# Reading the interface between a minibinder and a 4Fe-4S domain protein

An arginine projects from a helix at the binding site, offering a positive charge and a long side chain to lie against. It belongs to our target, a 4Fe-4S Mo/W bis-MGD-type domain-containing protein from Bacillota.

Target: MSVETKQLNCINCPLGCLLTVTLEDGKITKVTGNTCPRGEKYAHQELTDPQRMLTSTVRIEGGELPLLPVVSKTTLPKGKILDCAAALRSVEVKAPVHTGDVIVKDILGLGVDIVASRDMGKE

Starting minibinder, 69 residues: SSSLEELRERLKAEMYKMAKEAGKKAGEKAKEMFNEFIDAAFKNYDDEELVIMAYDQFKEDVEEAIKKS

Backbone model:
Amino acid sequence: MSVETKQLNCINCPLGCLLTVTLEDGKITKVTGNTCPRGEKYAHQELTDPQRMLTSTVRIEGGELPLLPVVSKTTLPKGKILDCAAALRSVEVKAPVHTGDVIVKDILGLGVDIVASRDMGKE
Amino acid sequence: SSSLEELRERLKAEMYKMAKEAGKKAGEKAKEMFNEFIDAAFKNYDDEELVIMAYDQFKEDVEEAIKKS
Repeated sequence: MSVETKQLNCINCPLGCLLTVTLEDGKITKVTGNTCPRGEKYAHQELTDPQRMLTSTVRIEGGELPLLPVVSKTTLPKGKILDCAAALRSVEVKAPVHTGDVIVKDILGLGVDIVASRDMGKE
Repeated sequence: SSSLEELRERLKAEMYKMAKEAGKKAGEKAKEMFNEFIDAAFKNYDDEELVIMAYDQFKEDVEEAIKKS
């Protein structure tokens, strides 16, 4: 059995509570320092299945620049970010596009769309 | 940490140089787009691996465009 302690700052409210998390054999057994239930939930999520917005690019034909910044519409499991980014390497779209246009629907079947993060006009 | 800030500054310098090589009319827009992109990457990713991955993809796309032109 291993016991670890980790510290996180909660991002769910402006207080930014410093959370102290106790893990036994890699499992969270205790969370302290939170002033509301959201802090404990955040600690569990962050240490077991962290979520991140994807930030990447795809290639674009006929645009003012040859690449288009994209972002996921919602968060994705952090452990899936590399796989999602790799999938975007084979994607090419045509200008024009507008911020929010769906570039890839339901990336890797994860239930999350990838959208343009800026406008790109025709060159 | 200071290593992430140093990485941020290094990546900006590298992309700035590459944006100049991409073309005169595109250079300022490419630089502006990169600054927005890398800021988002550092906001969304908390480790060097994901930031470097994002940068490498941006860089590869720019380099490919330079070769096609």

That arginine is target Arg89. Together with target Arg59, it meets acidic residues on the binder's helix 3, while helix 2 lies across target Thr55 to Thr57 and Leu65 to Pro69. Every structure and binding verdict here comes from computation, with nothing measured.

Each variant is compared with the parent sequence, the best design so far, and its substitutions are kept only if it does better.

## N35D and V51I

Does the N35D, V51I variant outperform the parent sequence at binding?

Prediction: Yes, it outperforms, and both substitutions are kept.

Neither binder position, 35 in helix 2 or 51 in helix 3, holds a lasting contact with the target before or after. Binder Met33 newly reaches target Met120, but other packing is lost, so the contacts leave the gain unexplained.

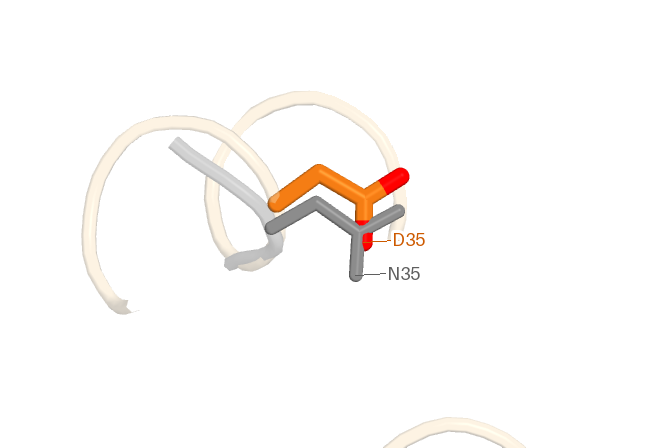
N35D, with the old side chain gray and the new one orange; target residues, blue in close-ups, are too distant to appear. Dashes in these pictures mark polar contacts in a single prediction; the text counts only contacts that most of the models share.

## A40F and F58R

A40F with F58R: good idea or bad idea for binding?

Prediction: Bad idea; binding drops sharply.

Binder Ala40 grazes target Thr55, and binder Phe58 rests on target Leu67. The variant cannot be placed reliably. A charge beside that leucine may be costly, as may the bulk at position 40.

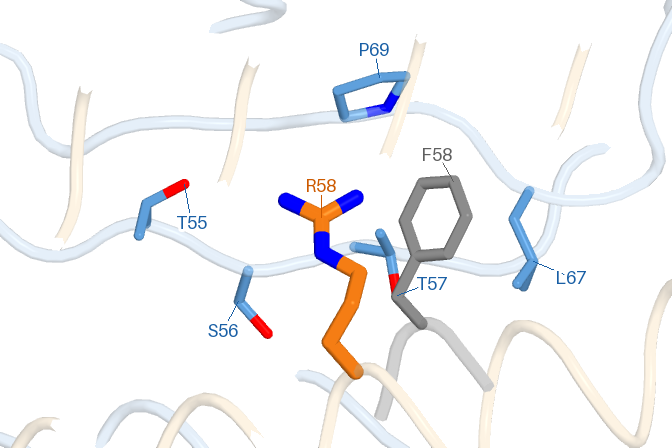
F58R, with target Thr57, Leu67 and Pro69.

## M33E, Y55F, Q57G and A65V

Do M33E, Y55F, Q57G and A65V improve binding?

Prediction: Yes, and all four enter the parent sequence.

In helix 2, binder Glu33 gives up some of methionine's packing but still touches target Leu65 and Leu67, adding a hydrogen bond to the latter's backbone. In helix 3, Val65 reaches target Arg59 as well as Pro66, and Gly57 trades glutamine's hydrogen bonds for a backbone bond to target Arg89. Binder Phe55 makes no lasting contact. We cannot credit any one substitution.

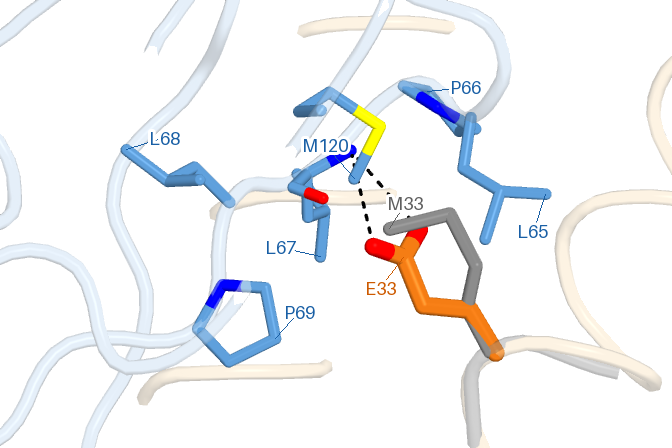
M33E, with the old binder laid onto the new pose, beside target Leu65, Leu67 and Pro69.

## K29F, N44L, F58V and D61Q

Which way, if any, does binding move with K29F, N44L, F58V and D61Q?

Prediction: Steeply downward.

In the parent sequence, binder Lys29, Asn44 and Asp61 all make hydrogen bonds, and Asp61 pairs with target Arg59 and Arg89. No trustworthy pose emerges, plausibly because polar anchors disappear while binder Phe58 shrinks.

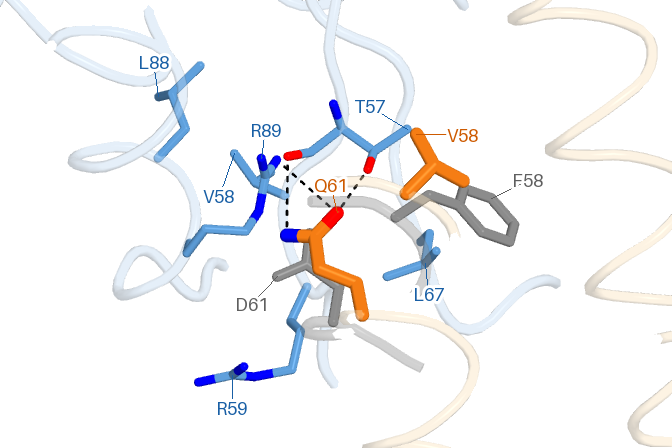
D61Q and F58V, with target Thr57, Arg59, Leu67 and Arg89.

## A40L and E63K

Does the A40L, E63K variant outperform the parent sequence?

Prediction: No, they perform alike, so neither substitution is kept.

Binder Leu40 settles against target Thr55, which alanine only brushes, and position 63 stays out of contact. Binder Lys29 and Asn44 lose hydrogen bonds to the target backbone, perhaps offsetting the packing.

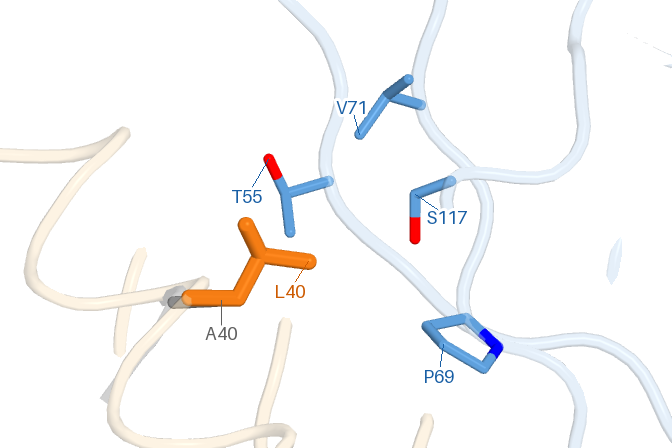
A40L, with target Thr55, Pro69 and Val71.

## E33G, D46Y, E64K and V65I

How about E33G, D46Y, E64K and V65I: good idea or bad?

Prediction: Bad idea; binding drops.

Binder Gly33 loses the hydrogen bond to target Leu67. Tyr46, in the binder's loop, replaces a salt bridge to target Arg52 with packing, and binder Lys64 puts positive charge near target Arg59. These costs may outweigh binder Ile65's new contact with target Leu67.

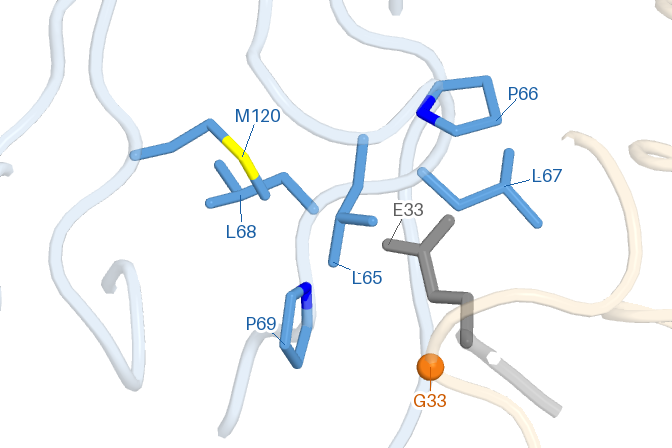
E33G, with target Leu65, Pro66 and Leu67.

## E33M and V65F

Do E33M and V65F improve binding?

Prediction: No, they make it worse.

Binder Met33 regains target Pro69 and Arg118 but gives up the bond to the Leu67 backbone. Binder Phe65 keeps target Pro66 and loses Arg59. The extra hydrophobic bulk apparently fails to compensate.

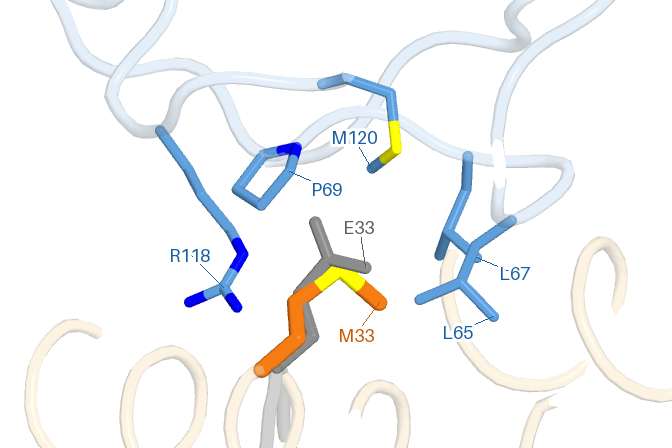
E33M, with the old binder laid onto the new pose, beside target Leu67, Pro69 and Arg118.

## Y45R and A54T

In which direction, if any, do Y45R and A54T shift binding?

Prediction: Downward, by a wide margin.

Binder Tyr45, in the loop, lies against target Thr55 and bonds to its backbone, while binder Ala54 skims the same threonine. Either the new charge or the branched side chain could fit poorly, but without a reliable pose we cannot tell.

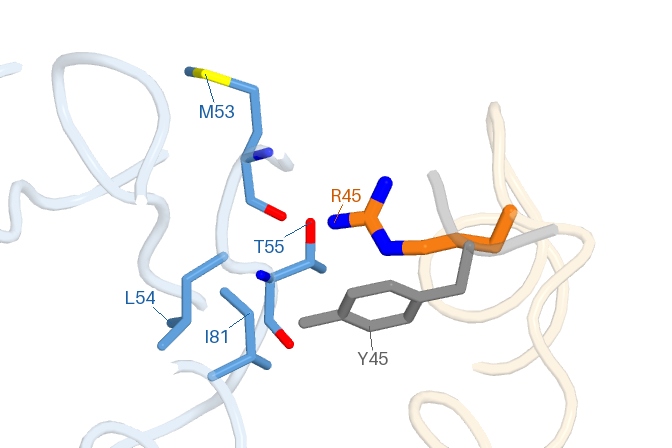
Y45R, laid onto the earlier design's pose, beside target Met53, Thr55 and Ile81.

## L50H and M53F

Does the L50H, M53F variant bind better than the parent sequence?

Prediction: No, it underperforms.

Both helix 3 positions keep their partners, with His50 adding target Leu82 and Phe53 adding target Ala86. Yet binder Phe37 loses target Thr55 and Ser56. Accommodating the new rings may disturb the fit of helix 2.

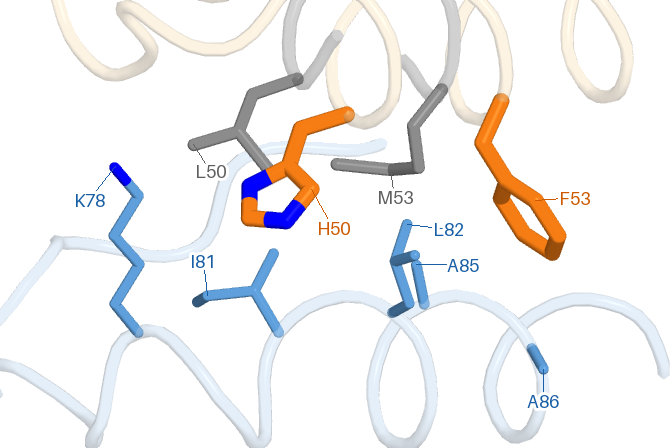
L50H and M53F, with target Lys78, Ile81, Leu82 and Ala86.

## K29E and E33M

K29E with E33M: good idea or bad idea for binding?

Prediction: Bad idea; binding falls a long way.

Binder Lys29 bonds to the backbone of target Glu64 and pairs with target Glu123. Glutamate loses both and sits near the like charge of target Glu64. Binder Met33 also lets go of target Leu67, so repulsion and lost bonds probably combine.

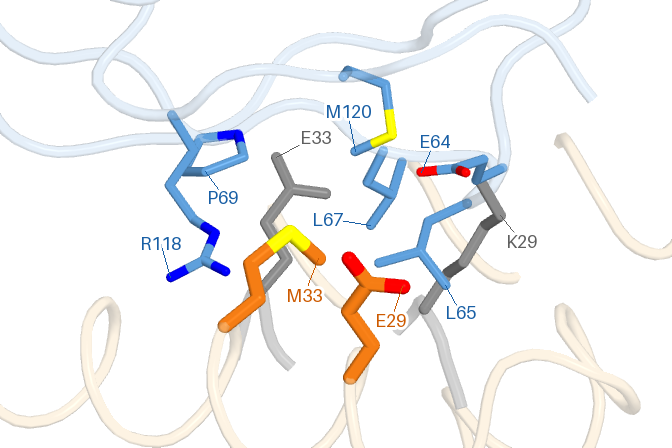
E33M and K29E, with the old binder laid onto the new pose, beside target Glu64, Leu65 and Leu67.

## E33L and E60D

Do E33L and E60D improve binding?

Prediction: No, they make it far worse.

The variant has no dependable pose. Leucine's side chain cannot reproduce binder Glu33's hydrogen bond, and the shorter Asp60 may not reach target Arg89 as glutamate does.

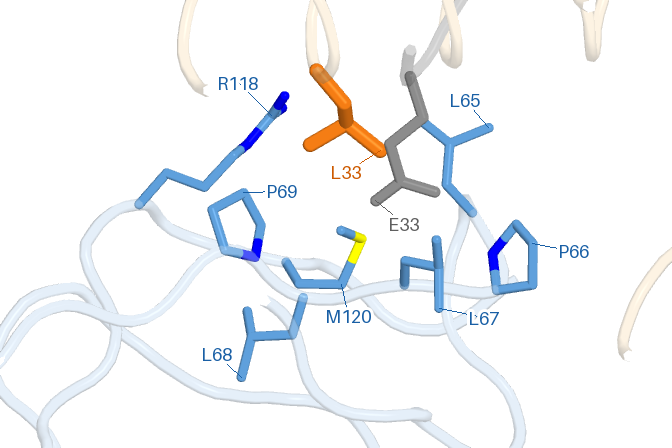
E33L, with target Leu65, Leu67 and Arg118.

## A40L and Y45N

Which way, if any, does binding move with A40L and Y45N?

Prediction: Upward; binding improves, and this becomes the parent sequence.

Binder Leu40 now lies against target Thr55 and Val71. Binder Asn45 bonds to the backbone of target Met53, whereas tyrosine bonds to that of Thr55. Since A40L with E63K is neutral, Y45N or the pairing may be responsible, but neither substitution is tested alone.

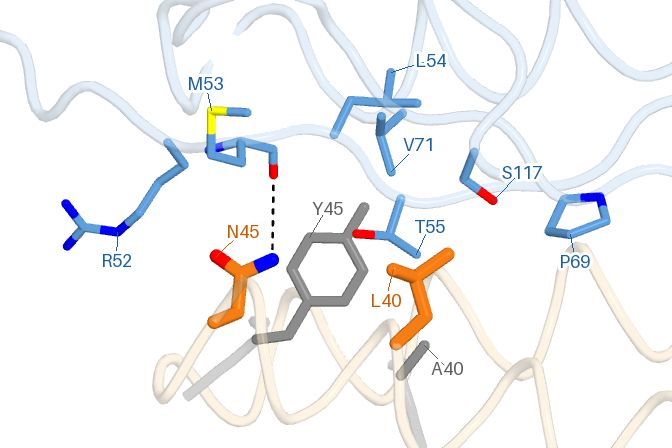
Y45N and A40L, with target Met53, Thr55 and Val71.

## E33M, N45Y, L50Q and A54M

Does the E33M, N45Y, L50Q, A54M variant outperform the parent sequence?

Prediction: No, it falls far short.

Binder Glu33 and Asn45, both bonded to the target backbone, are replaced. Binder Leu50 turns polar beside target Ile81, and binder Ala54 grows near target Thr55. With no credible pose, the cause stays open.

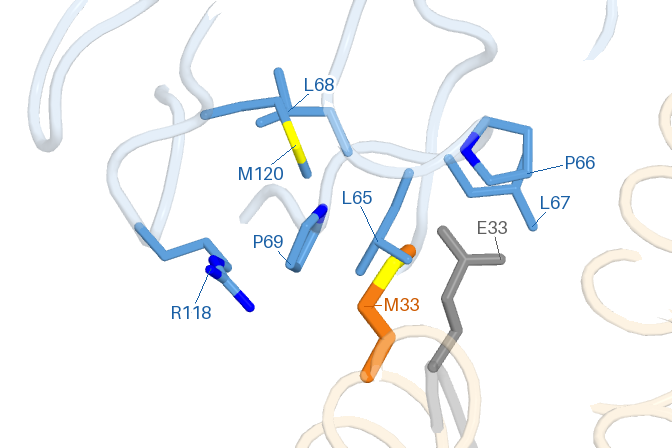
E33M, with target Leu65, Pro66 and Leu67.

## F37S and G57L

Now F37S with G57L: good idea or bad?

Prediction: Bad idea; binding drops steeply.

Binder Phe37 covers target Thr55, Ser56 and Thr57, whereas serine scarcely reaches Thr57. Binder Leu57 leans on target Arg89, but that seems unable to replace a broad ring lying across the strand.

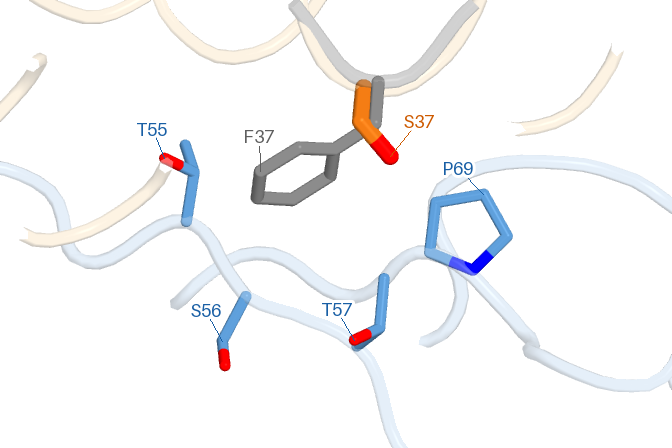
F37S, with target Thr55, Ser56 and Thr57.

## L40F and E64R

Do L40F and E64R improve binding?

Prediction: No, they make it much worse.

Binder Phe40 keeps leucine's partners and adds target Ser117. Binder Arg64 bonds to the backbone of target Arg89 but brings like charge to target Arg59. Repulsion, crowding by the ring, or both may outweigh the gains.

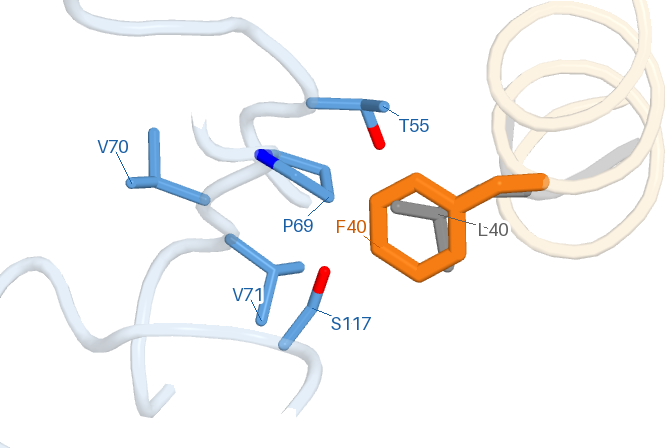
L40F, with target Thr55, Val71 and Ser117.

## K29I, E32W, A41Q and V62K

In which direction, if any, do K29I, E32W, A41Q and V62K take binding?

Prediction: Far downward.

Binder Glu32 rests on target Leu65, and the other three hardly meet the target, so the old contacts explain little. The variant cannot be positioned with confidence. One suspect is the charge of binder Lys62 near target Leu67.

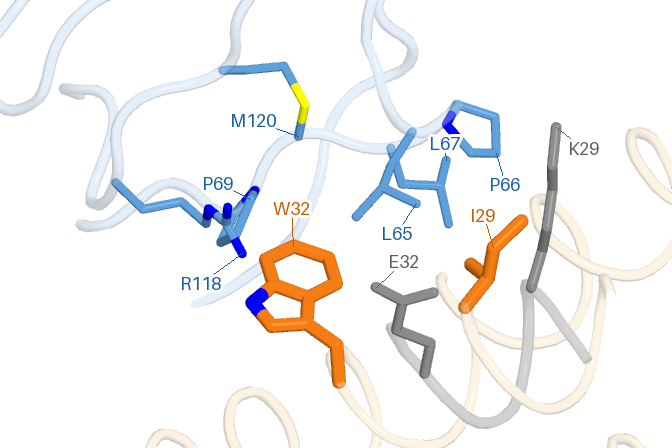
E32W and K29I, with target Leu65, Pro66 and Arg118.

## E32K, E33W, F37Y and D61Y

Does the E32K, E33W, F37Y, D61Y variant outperform the parent sequence?

Prediction: No, it underperforms badly.

The binder shifts. Its Tyr37 still covers the strand, but Lys32 leaves target Leu65, Trp33 loses the bond to target Leu67, and Tyr61 forfeits the hydrogen bond to target Thr57 and the salt bridge to Arg89. Aromatic packing appears a poor exchange for these polar links.

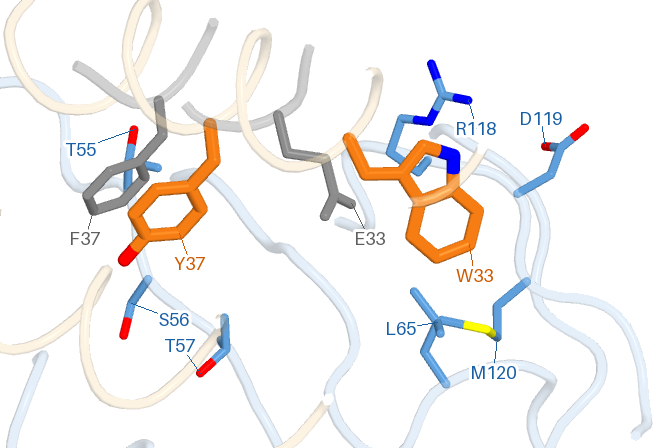
E33W and F37Y, with the old binder laid onto the new pose, beside target Thr55, Thr57, Leu65 and Arg118.

## E33L and D61R

E33L with D61R: good idea or bad idea for binding?

Prediction: Bad idea; binding drops.

Binder Leu33 preserves glutamate's packing without its hydrogen bond. Binder Arg61 places positive charge near target Arg59 and Arg89 and loses the bond to Thr57. Both changes probably contribute.

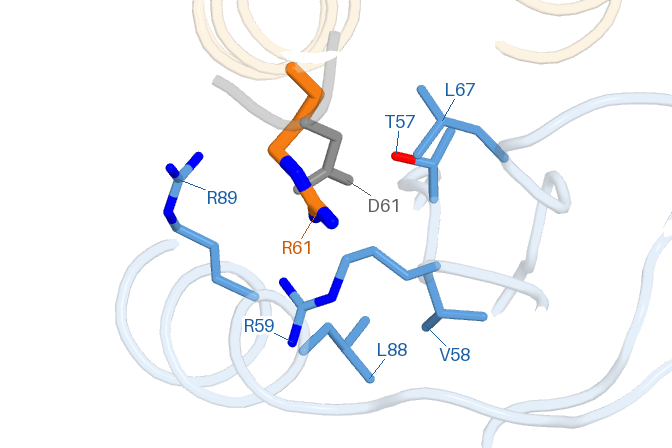
D61R, with target Thr57, Arg59 and Arg89.

## What this target wants from a binder

The best design carries M33E, N35D, A40L, Y45N, V51I, Y55F, Q57G and A65V. It is predicted to bind far better than the start, with a confidently modelled interface.

Final sequence: SSSLEELRERLKAEMYKMAKEAGKKAGEKAKEEFDEFIDLAFKNNDDEELIIMAFDGFKEDVEEVIKKS

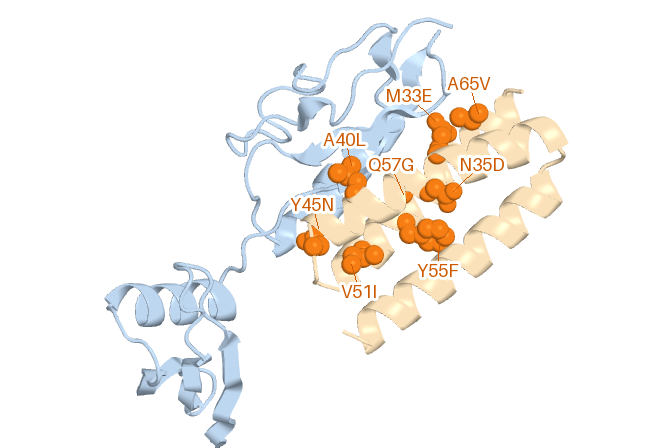
The final complex, with the target pale blue, the binder pale orange and side chains that differ from the start as orange spheres.

On binder helix 2, the predictions favor glutamate at 33, bonded to the backbone of target Leu67. Every variant replacing it fares worse, though always with other substitutions. They also favor phenylalanine at 37 across target Thr55 to Thr57, and leucine at 40 against target Thr55 and Val71. Asparagines at binder positions 44 and 45 supply hydrogen bonds to target Thr55 and Met53.

Further along the binder, the favored design sets hydrophobic Leu50 and Met53 against the target helix bearing Ile81, and Phe58 and Val65 against target Leu67. Acidic residues meet the target's basic ones: binder Asp47 pairs with Arg52 and Lys78, binder Asp61 pairs with Arg89, and binder Glu64 lies along Arg59.

The predictions argue against positive charge at binder positions 58, 61 and 64, negative charge at 29, phenylalanine at 40, a small residue at 37 and polar residues at 50. Each warning rests on combined substitutions, but together they suggest that added bulk seldom repays a lost hydrogen bond or a mismatched charge.